The target was small ribosomal subunit protein uS17 from Clostridium botulinum.

Target sequence: MERTLRKKRTGRVVSDKMDKTVVVAVETKVRHPLYGKTINKTTKFKVHDEKNEAKINDRVLIMETRPLSKDKRWRLVEIVEKAK

Starting antibody Fv, with its heavy (H:) and light (L:) chains each numbered sequentially: VH: QITLKESGPTLVKPTQTLTLTCTVSGFSLTSYDVNWIRQPPGKALEWLGVIWKGGGPHYNAAFMSRLTITKDNSKNQVVLTMNNMDPVDTATYYCARESEDNGSFFLDYWGQGTLVTVSS VL: DIQMTQSPSSLSASVGDRVTITCKASQDLVTNVAWYQQKPGKAPKLLIYDASKRYTGVPDRFSGSGYGTDFTFTISSLQPEDIATYFCQQSASKSWTFGQGTKLEIK

A model of the two together, with the target as the first chain:
């Protein structure tokens, strides 16, 4: 059996509106295809939060998981920093 | 075509319980959240609560002690129950469908509303 | 709860004028703001969501902008049929809140 690597990301909760799901914005740095400069790319992920723990503006660690639903492939690992 | 329609009594006496039914068409209650909003005459919109597509409710803290929202997916009905009505609860009551675009949420379809008057 | 403070509370303008309404949130919403139009005796109608995205079928004269706590709604050239009350709404948290409304009248 091969080990699988699970991607981890840190991001900010931009919505906690959903039940057991938060929307997390993750910034990544990518190379601009034309100029070679590093630029920021923001991607939103739907993240499973079974206990409804994360709130808007929390910084969170998320981990890739098997699909939990159509749009949900990530789960909450921990709240790295709570919003004030 | 997507529609929502509120129905129920238009006159309620103080201390009585209000029951309103939102009947939906053109979408499934298992796929969309439905919200209840009210508006006292000449005043601002006031969010009351939501029934999530998964079946759980969430309420505005100011009303949660006397507010219940339930649904019957097979009947396409969402039911609002509010206990101990008072004249200040006189308002037009709306149900509205919630939609999403890439993690952003909004109320894209509203019922016509029903005015509920609370007086002796 | 997240408070939404809308200003002005009322506004009178002429046809063809540019109209600006602001909404201030008590905490950072990123872009999670929607704007609704409500004509007298009618249910609210969605115009703008995600701070700046125009809903399907909404005329180009309606626009929105903002990020964080400060949001702006603009009518670029006021038309007679735009007489209404306008509301902002935060959609970021489980408990939603509306601004108190801006009543727009034509001079």

Nothing was measured in a lab; all structures and effects on binding here were computed predictions.

## Variant 1: H:D33I

Replacing H:Asp33 in CDR-H1 with isoleucine was predicted to weaken binding greatly. The aspartate had formed a salt bridge with the target's Lys17, and without it the model could not place the antibody reliably. Isoleucine offers a lysine neither an opposite charge nor a side-chain hydrogen bond, so the lost pairing was the likely cause.

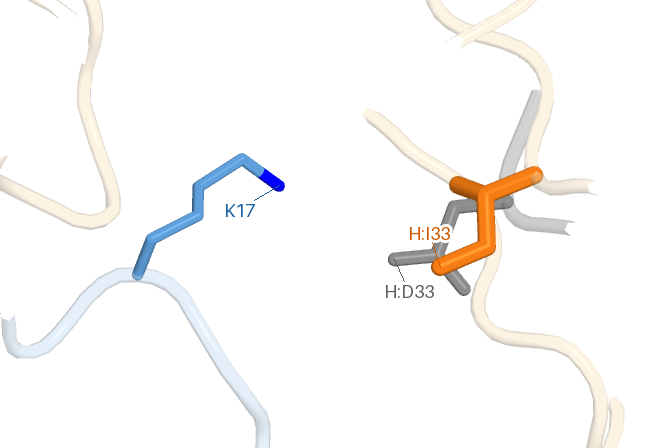
H:D33I beside the target's Lys17, with the old side chain in gray, the new one in orange and the target in blue. The close-ups each come from a single predicted structure, whose polar contacts are dashed; the text follows the consensus of the predictions, so the two can differ.

## Variant 2: H:D33N

With asparagine at the same position, the antibody was expected to be a far weaker binder than the starting design. No dependable structure emerged. Asparagine has nearly the shape of aspartate and can still form hydrogen bonds, but it is neutral, which suggested that the target's Lys17 needed the negative charge itself.

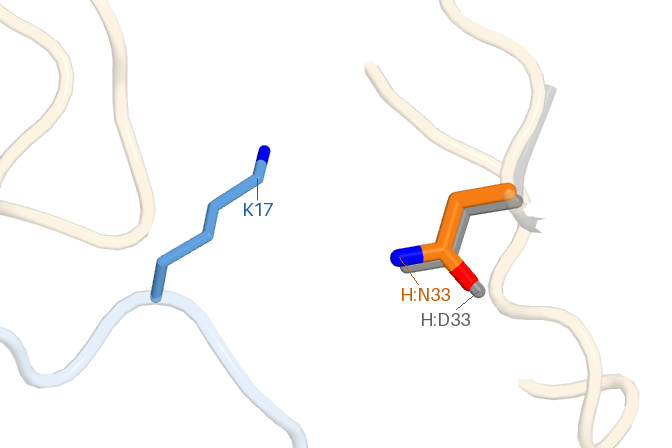
H:D33N shown with Lys17 of the target.

## Variant 3: H:W52N

Exchanging H:Trp52 in CDR-H2 for asparagine gave a variant predicted to bind much worse than the start. The tryptophan had rested against Asp19 in a target loop, whereas the variant's placement was uncertain. A small amide probably could not replace the broad contact surface of an indole ring.

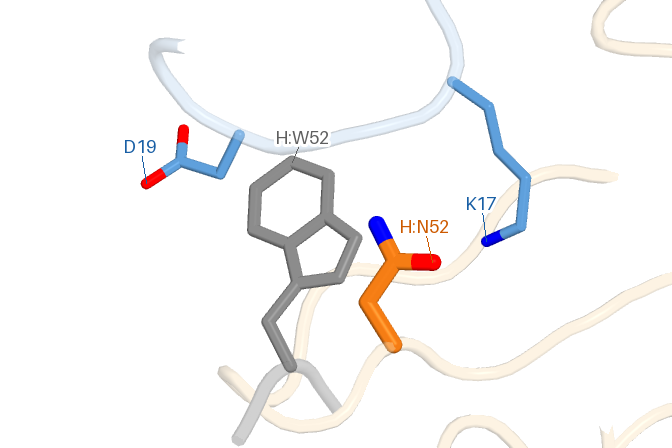
H:W52N near the target's Lys17 and Asp19.

## Variant 4: H:F105Y

Tyrosine in place of H:Phe105, in CDR-H3, was predicted to weaken binding sharply relative to the start. The phenylalanine had packed against the target's Lys17 and Met18, and the variant yielded no trustworthy complex to compare. Tyrosine adds only a hydroxyl, but that polar group may have been costly to fit against methionine and the hydrocarbon stem of lysine.

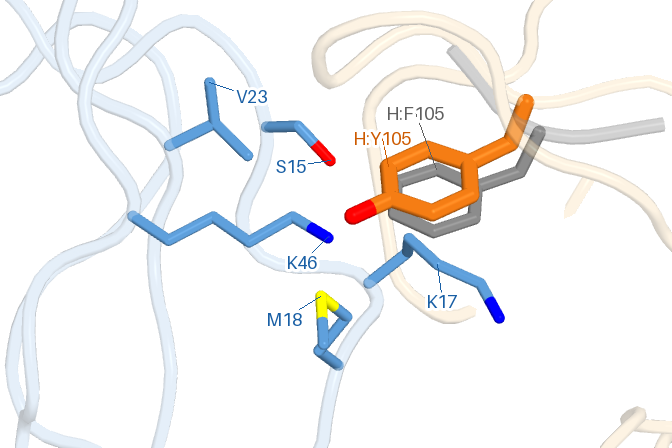
H:F105Y among target residues Ser15, Lys17, Met18, Val23 and Lys46.

## Variant 5: H:E98Y

Also in CDR-H3, H:Glu98 became tyrosine, and the result was expected to be a much weaker binder than the start. The glutamate had both lain against the target's Lys17 and formed a salt bridge with it. Where the tyrosine would sit remained unclear. As at H:Asp33, losing the charge was a plausible cause, although the ring's bulk could also have contributed.

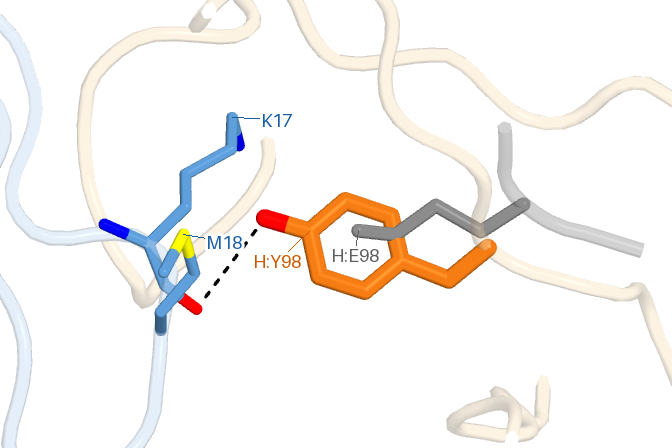
H:E98Y next to the target's Lys17 and Met18.

## Variant 6: L:S93E

A variant with glutamate for L:Ser93 in CDR-L3 was predicted to bind worse, leaving the start as the best design so far. The serine had only grazed the target's Asp16 and Lys17, and the new contacts could not be assigned with confidence. Repulsion from Asp16 may have outweighed any attraction to Lys17, since an added charge feels all of its neighbours.

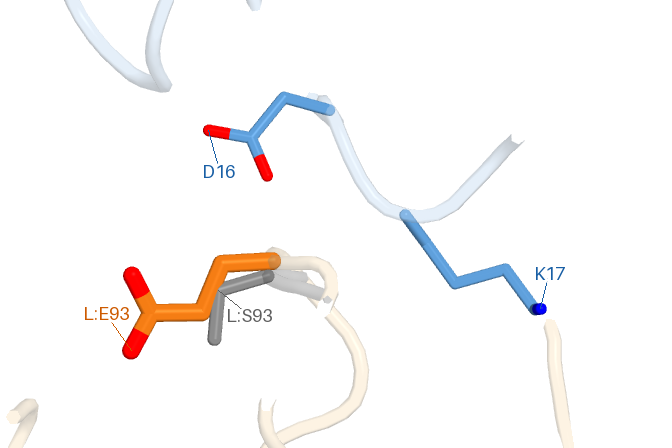
L:S93E alongside Asp16 and Lys17 of the target.

## Variant 7: L:W96F

Changing L:Trp96 in CDR-L3 to phenylalanine was predicted to strengthen binding, and this became the best design so far. Both rings lay against the target's Lys17. Elsewhere, L:Asp28 gained packing with the target's Asn57, and L:Lys94 was no longer close to the like charge of the target's Lys55. The smaller ring may have let the light chain settle more comfortably while preserving the aromatic contact.

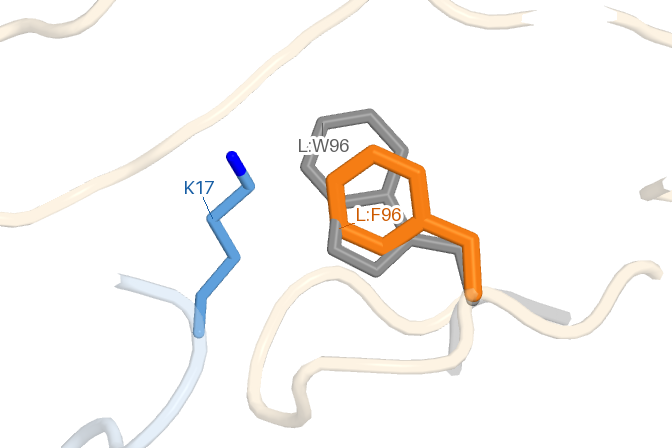
L:W96F with the target's Lys17.

## Variant 8: L:K94W

On that new background, tryptophan at L:Lys94 in CDR-L3 was predicted to weaken binding severely. The lysine's backbone had hydrogen-bonded to the target's Asp16, while its side chain bonded to Asn52 and the backbone of Asp16 and Met18, and packed against Lys17 and Asn52. The variant had no reliable bound arrangement. A rigid indole probably could not reproduce a network built around a flexible chain with an ammonium tip.

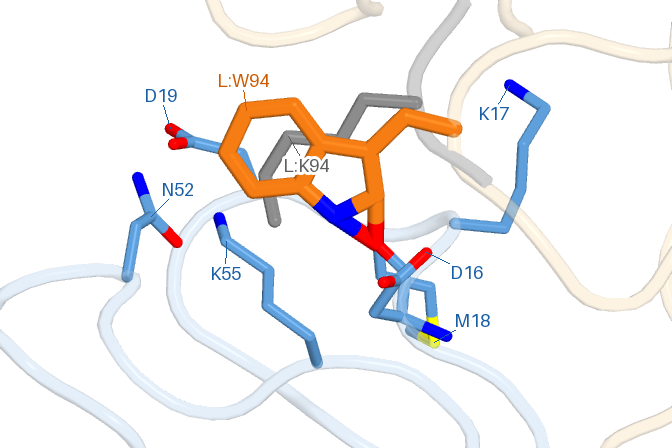
L:K94W amid target residues Asp16, Lys17, Met18, Asp19, Asn52 and Lys55.

## Variant 9: H:S104T

With threonine replacing H:Ser104 in CDR-H3, the antibody was expected to be a stronger binder, and the substitution was carried forward with L:W96F. Serine and threonine alike made only marginal contact with the target's Lys44, and the packing between L:Asp28 and the target's Asn57 disappeared. These contacts did not explain the gain. Threonine's branched side chain might have steadied the loop.

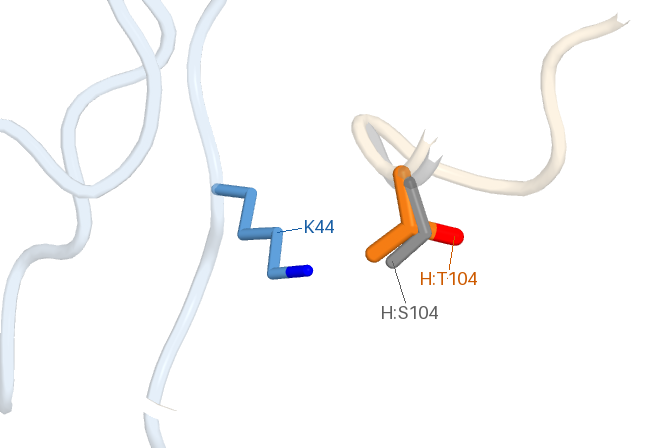
H:S104T near Lys44 of the target.

## Variant 10: L:F96W

Returning L:Phe96 to tryptophan produced a variant predicted to bind worse than the best design so far, so phenylalanine stayed. Either ring again touched the target's Lys17, and no change in contacts accounted for the difference. The reversal did show that the modelled preference for the smaller ring held with H:Thr104 present.

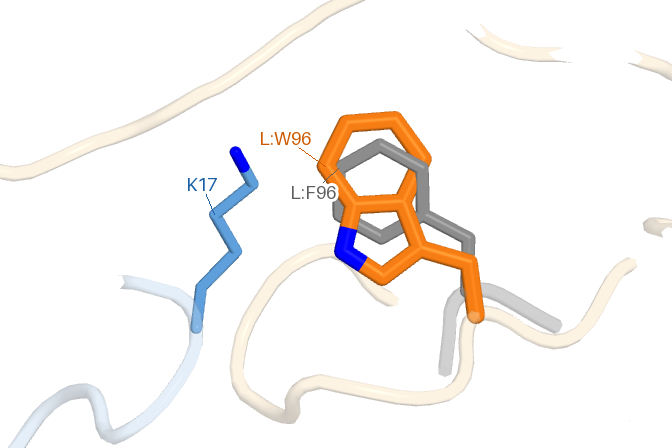
L:F96W beside the target's Lys17.

## Variant 11: L:N32D

Converting L:Asn32 in CDR-L1 to aspartate was predicted to weaken binding by a wide margin. The asparagine had hydrogen-bonded to the backbone of Val14, in a target strand, and the model could not settle on a complex for the variant. An amide can donate a hydrogen bond to a backbone carbonyl, whereas a charged carboxylate cannot, so the substitution probably removed a needed donor.

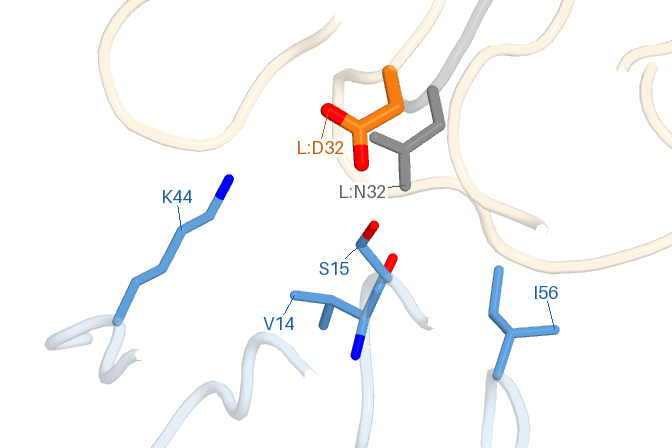
L:N32D with target residues Val14, Ser15, Lys44 and Ile56.

## Variant 12: L:A92G

Trimming L:Ala92 in CDR-L3 to glycine left predicted binding about the same, and alanine was retained. Its backbone had hydrogen-bonded to the target's Ser15 and to the backbone of Asp16 and Lys17. Glycine kept only the link to Asp16. The position worked largely through its main chain, which may have made the methyl dispensable, though it was unclear why the lost bonds cost so little.

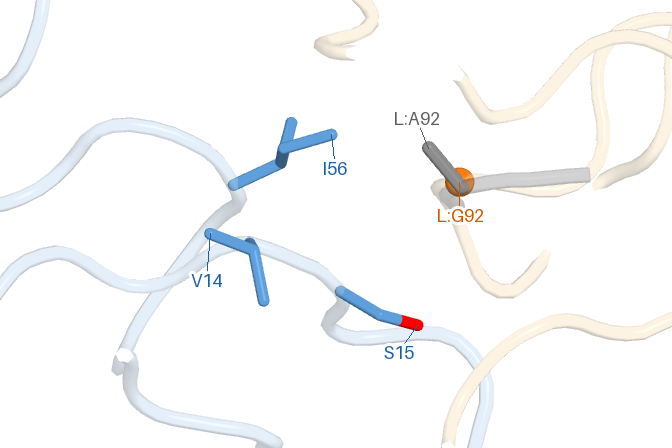
L:A92G near the target's Val14, Ser15 and Ile56.

## Variant 13: L:A92H

Histidine at the same position was expected to make a far weaker binder than the best design so far. Alanine's backbone bonds had held it close to the target's Ser15, Asp16 and Lys17, while the histidine variant could not be positioned with any certainty. Given that glycine was tolerated, the simplest inference was that an imidazole ring did not fit so near the target.

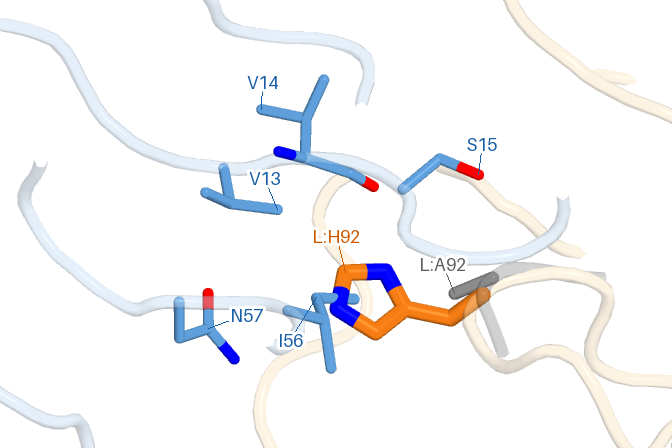
L:A92H laid onto the earlier design's pose, with target residues Val13, Val14, Ser15, Ile56 and Asn57.

## Variant 14: H:F105Y

Tyrosine replaced H:Phe105 again, now in the L:W96F + H:S104T design, and the variant was predicted to bind much worse. This time the structure could be interpreted. Like phenylalanine, tyrosine sat against the target's Lys17 and Met18, but L:Lys94 lost its hydrogen bond to the backbone of that methionine. The hydroxyl may have disturbed the fit of this target loop enough to affect the other antibody chain.

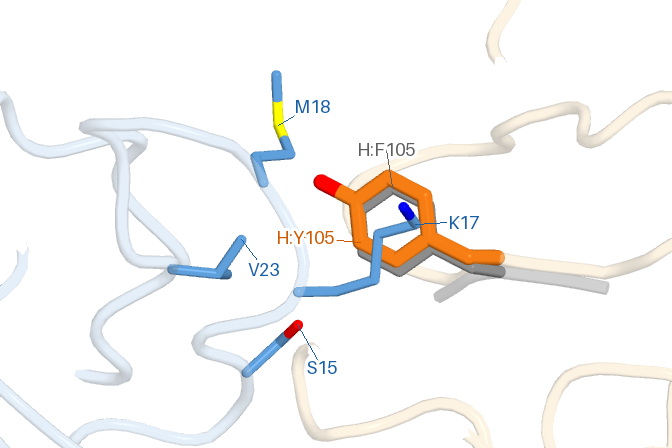
H:F105Y with Ser15, Lys17, Met18 and Val23 of the target.

## Variant 15: L:V30Y

Substituting tyrosine for L:Val30 in CDR-L1 was predicted to strengthen binding over the best design so far, and the change was kept. Tyrosine preserved valine's contact with the target's Val14. The framework residue L:Ile2 gained contact with the target's Ile56, while L:Lys94 stopped packing against the target's Asn52. The larger ring may have covered the strand surface better, or shifted the light chain toward additional nonpolar contact.

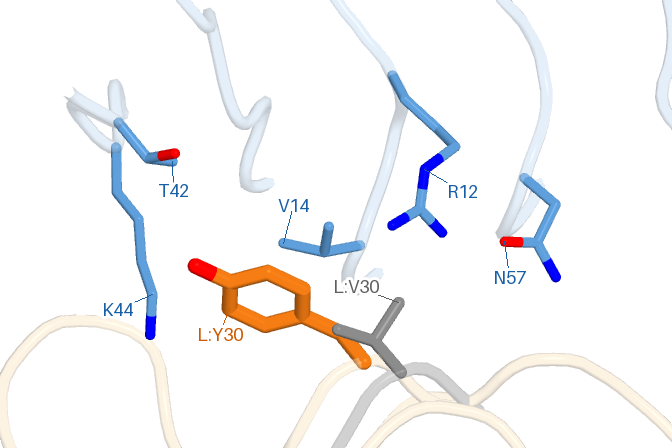
L:V30Y among target residues Arg12, Val14, Thr42, Lys44 and Asn57.

## The final design and what the predictions favored

The best design overall carried H:S104T + L:V30Y + L:W96F and was predicted to bind far better than the start, with a confidently modelled interface.

Final sequence: VH: QITLKESGPTLVKPTQTLTLTCTVSGFSLTSYDVNWIRQPPGKALEWLGVIWKGGGPHYNAAFMSRLTITKDNSKNQVVLTMNNMDPVDTATYYCARESEDNGTFFLDYWGQGTLVTVSS VL: DIQMTQSPSSLSASVGDRVTITCKASQDLYTNVAWYQQKPGKAPKLLIYDASKRYTGVPDRFSGSGYGTDFTFTISSLQPEDIATYFCQQSASKSFTFGQGTKLEIK

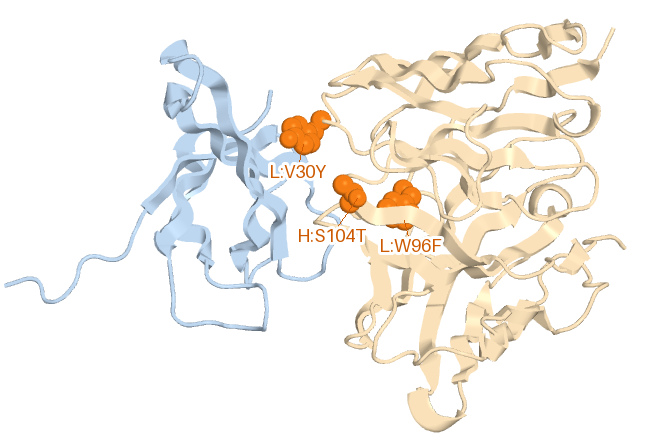
The whole final complex, with the target in pale blue, the antibody in pale orange and the side chains that differ from the start as orange spheres.

The predictions favored a binder organized around the target loop from Asp16 to Asp19, and above all around Lys17. That lysine paired with the acidic H:Asp33 and H:Glu98 and lay against H:Phe105 and L:Phe96, with phenylalanine preferred to the alternative tried at each. The broad ring of H:Trp52 covered the target's Asp19, and L:Lys94 supplied hydrogen bonds to the loop's backbone, despite ending up near the target's Lys55 again.

Along the adjoining strand, the model preferred a hydrogen-bond donor at L:Asn32, a very small residue at L:Ala92, and L:Tyr30 over valine against the target's Val14. It also preferred H:Thr104 to serine, for no evident structural reason. Salt bridges from L:Asp28 to the target's Arg12 and from H:Glu100 to its Lys46 were present in both the starting and final designs, but no variant tested them.

The changes to avoid, according to the predictions, were removing either acid that paired with Lys17, adding an acid at L:Asn32 or L:Ser93, putting a hydroxyl on H:Phe105, shrinking H:Trp52 to a small polar residue, and placing a bulky ring at L:Ala92 or L:Lys94. The favored substitutions adjusted side-chain size and shape while leaving the charge pairs around Lys17 intact.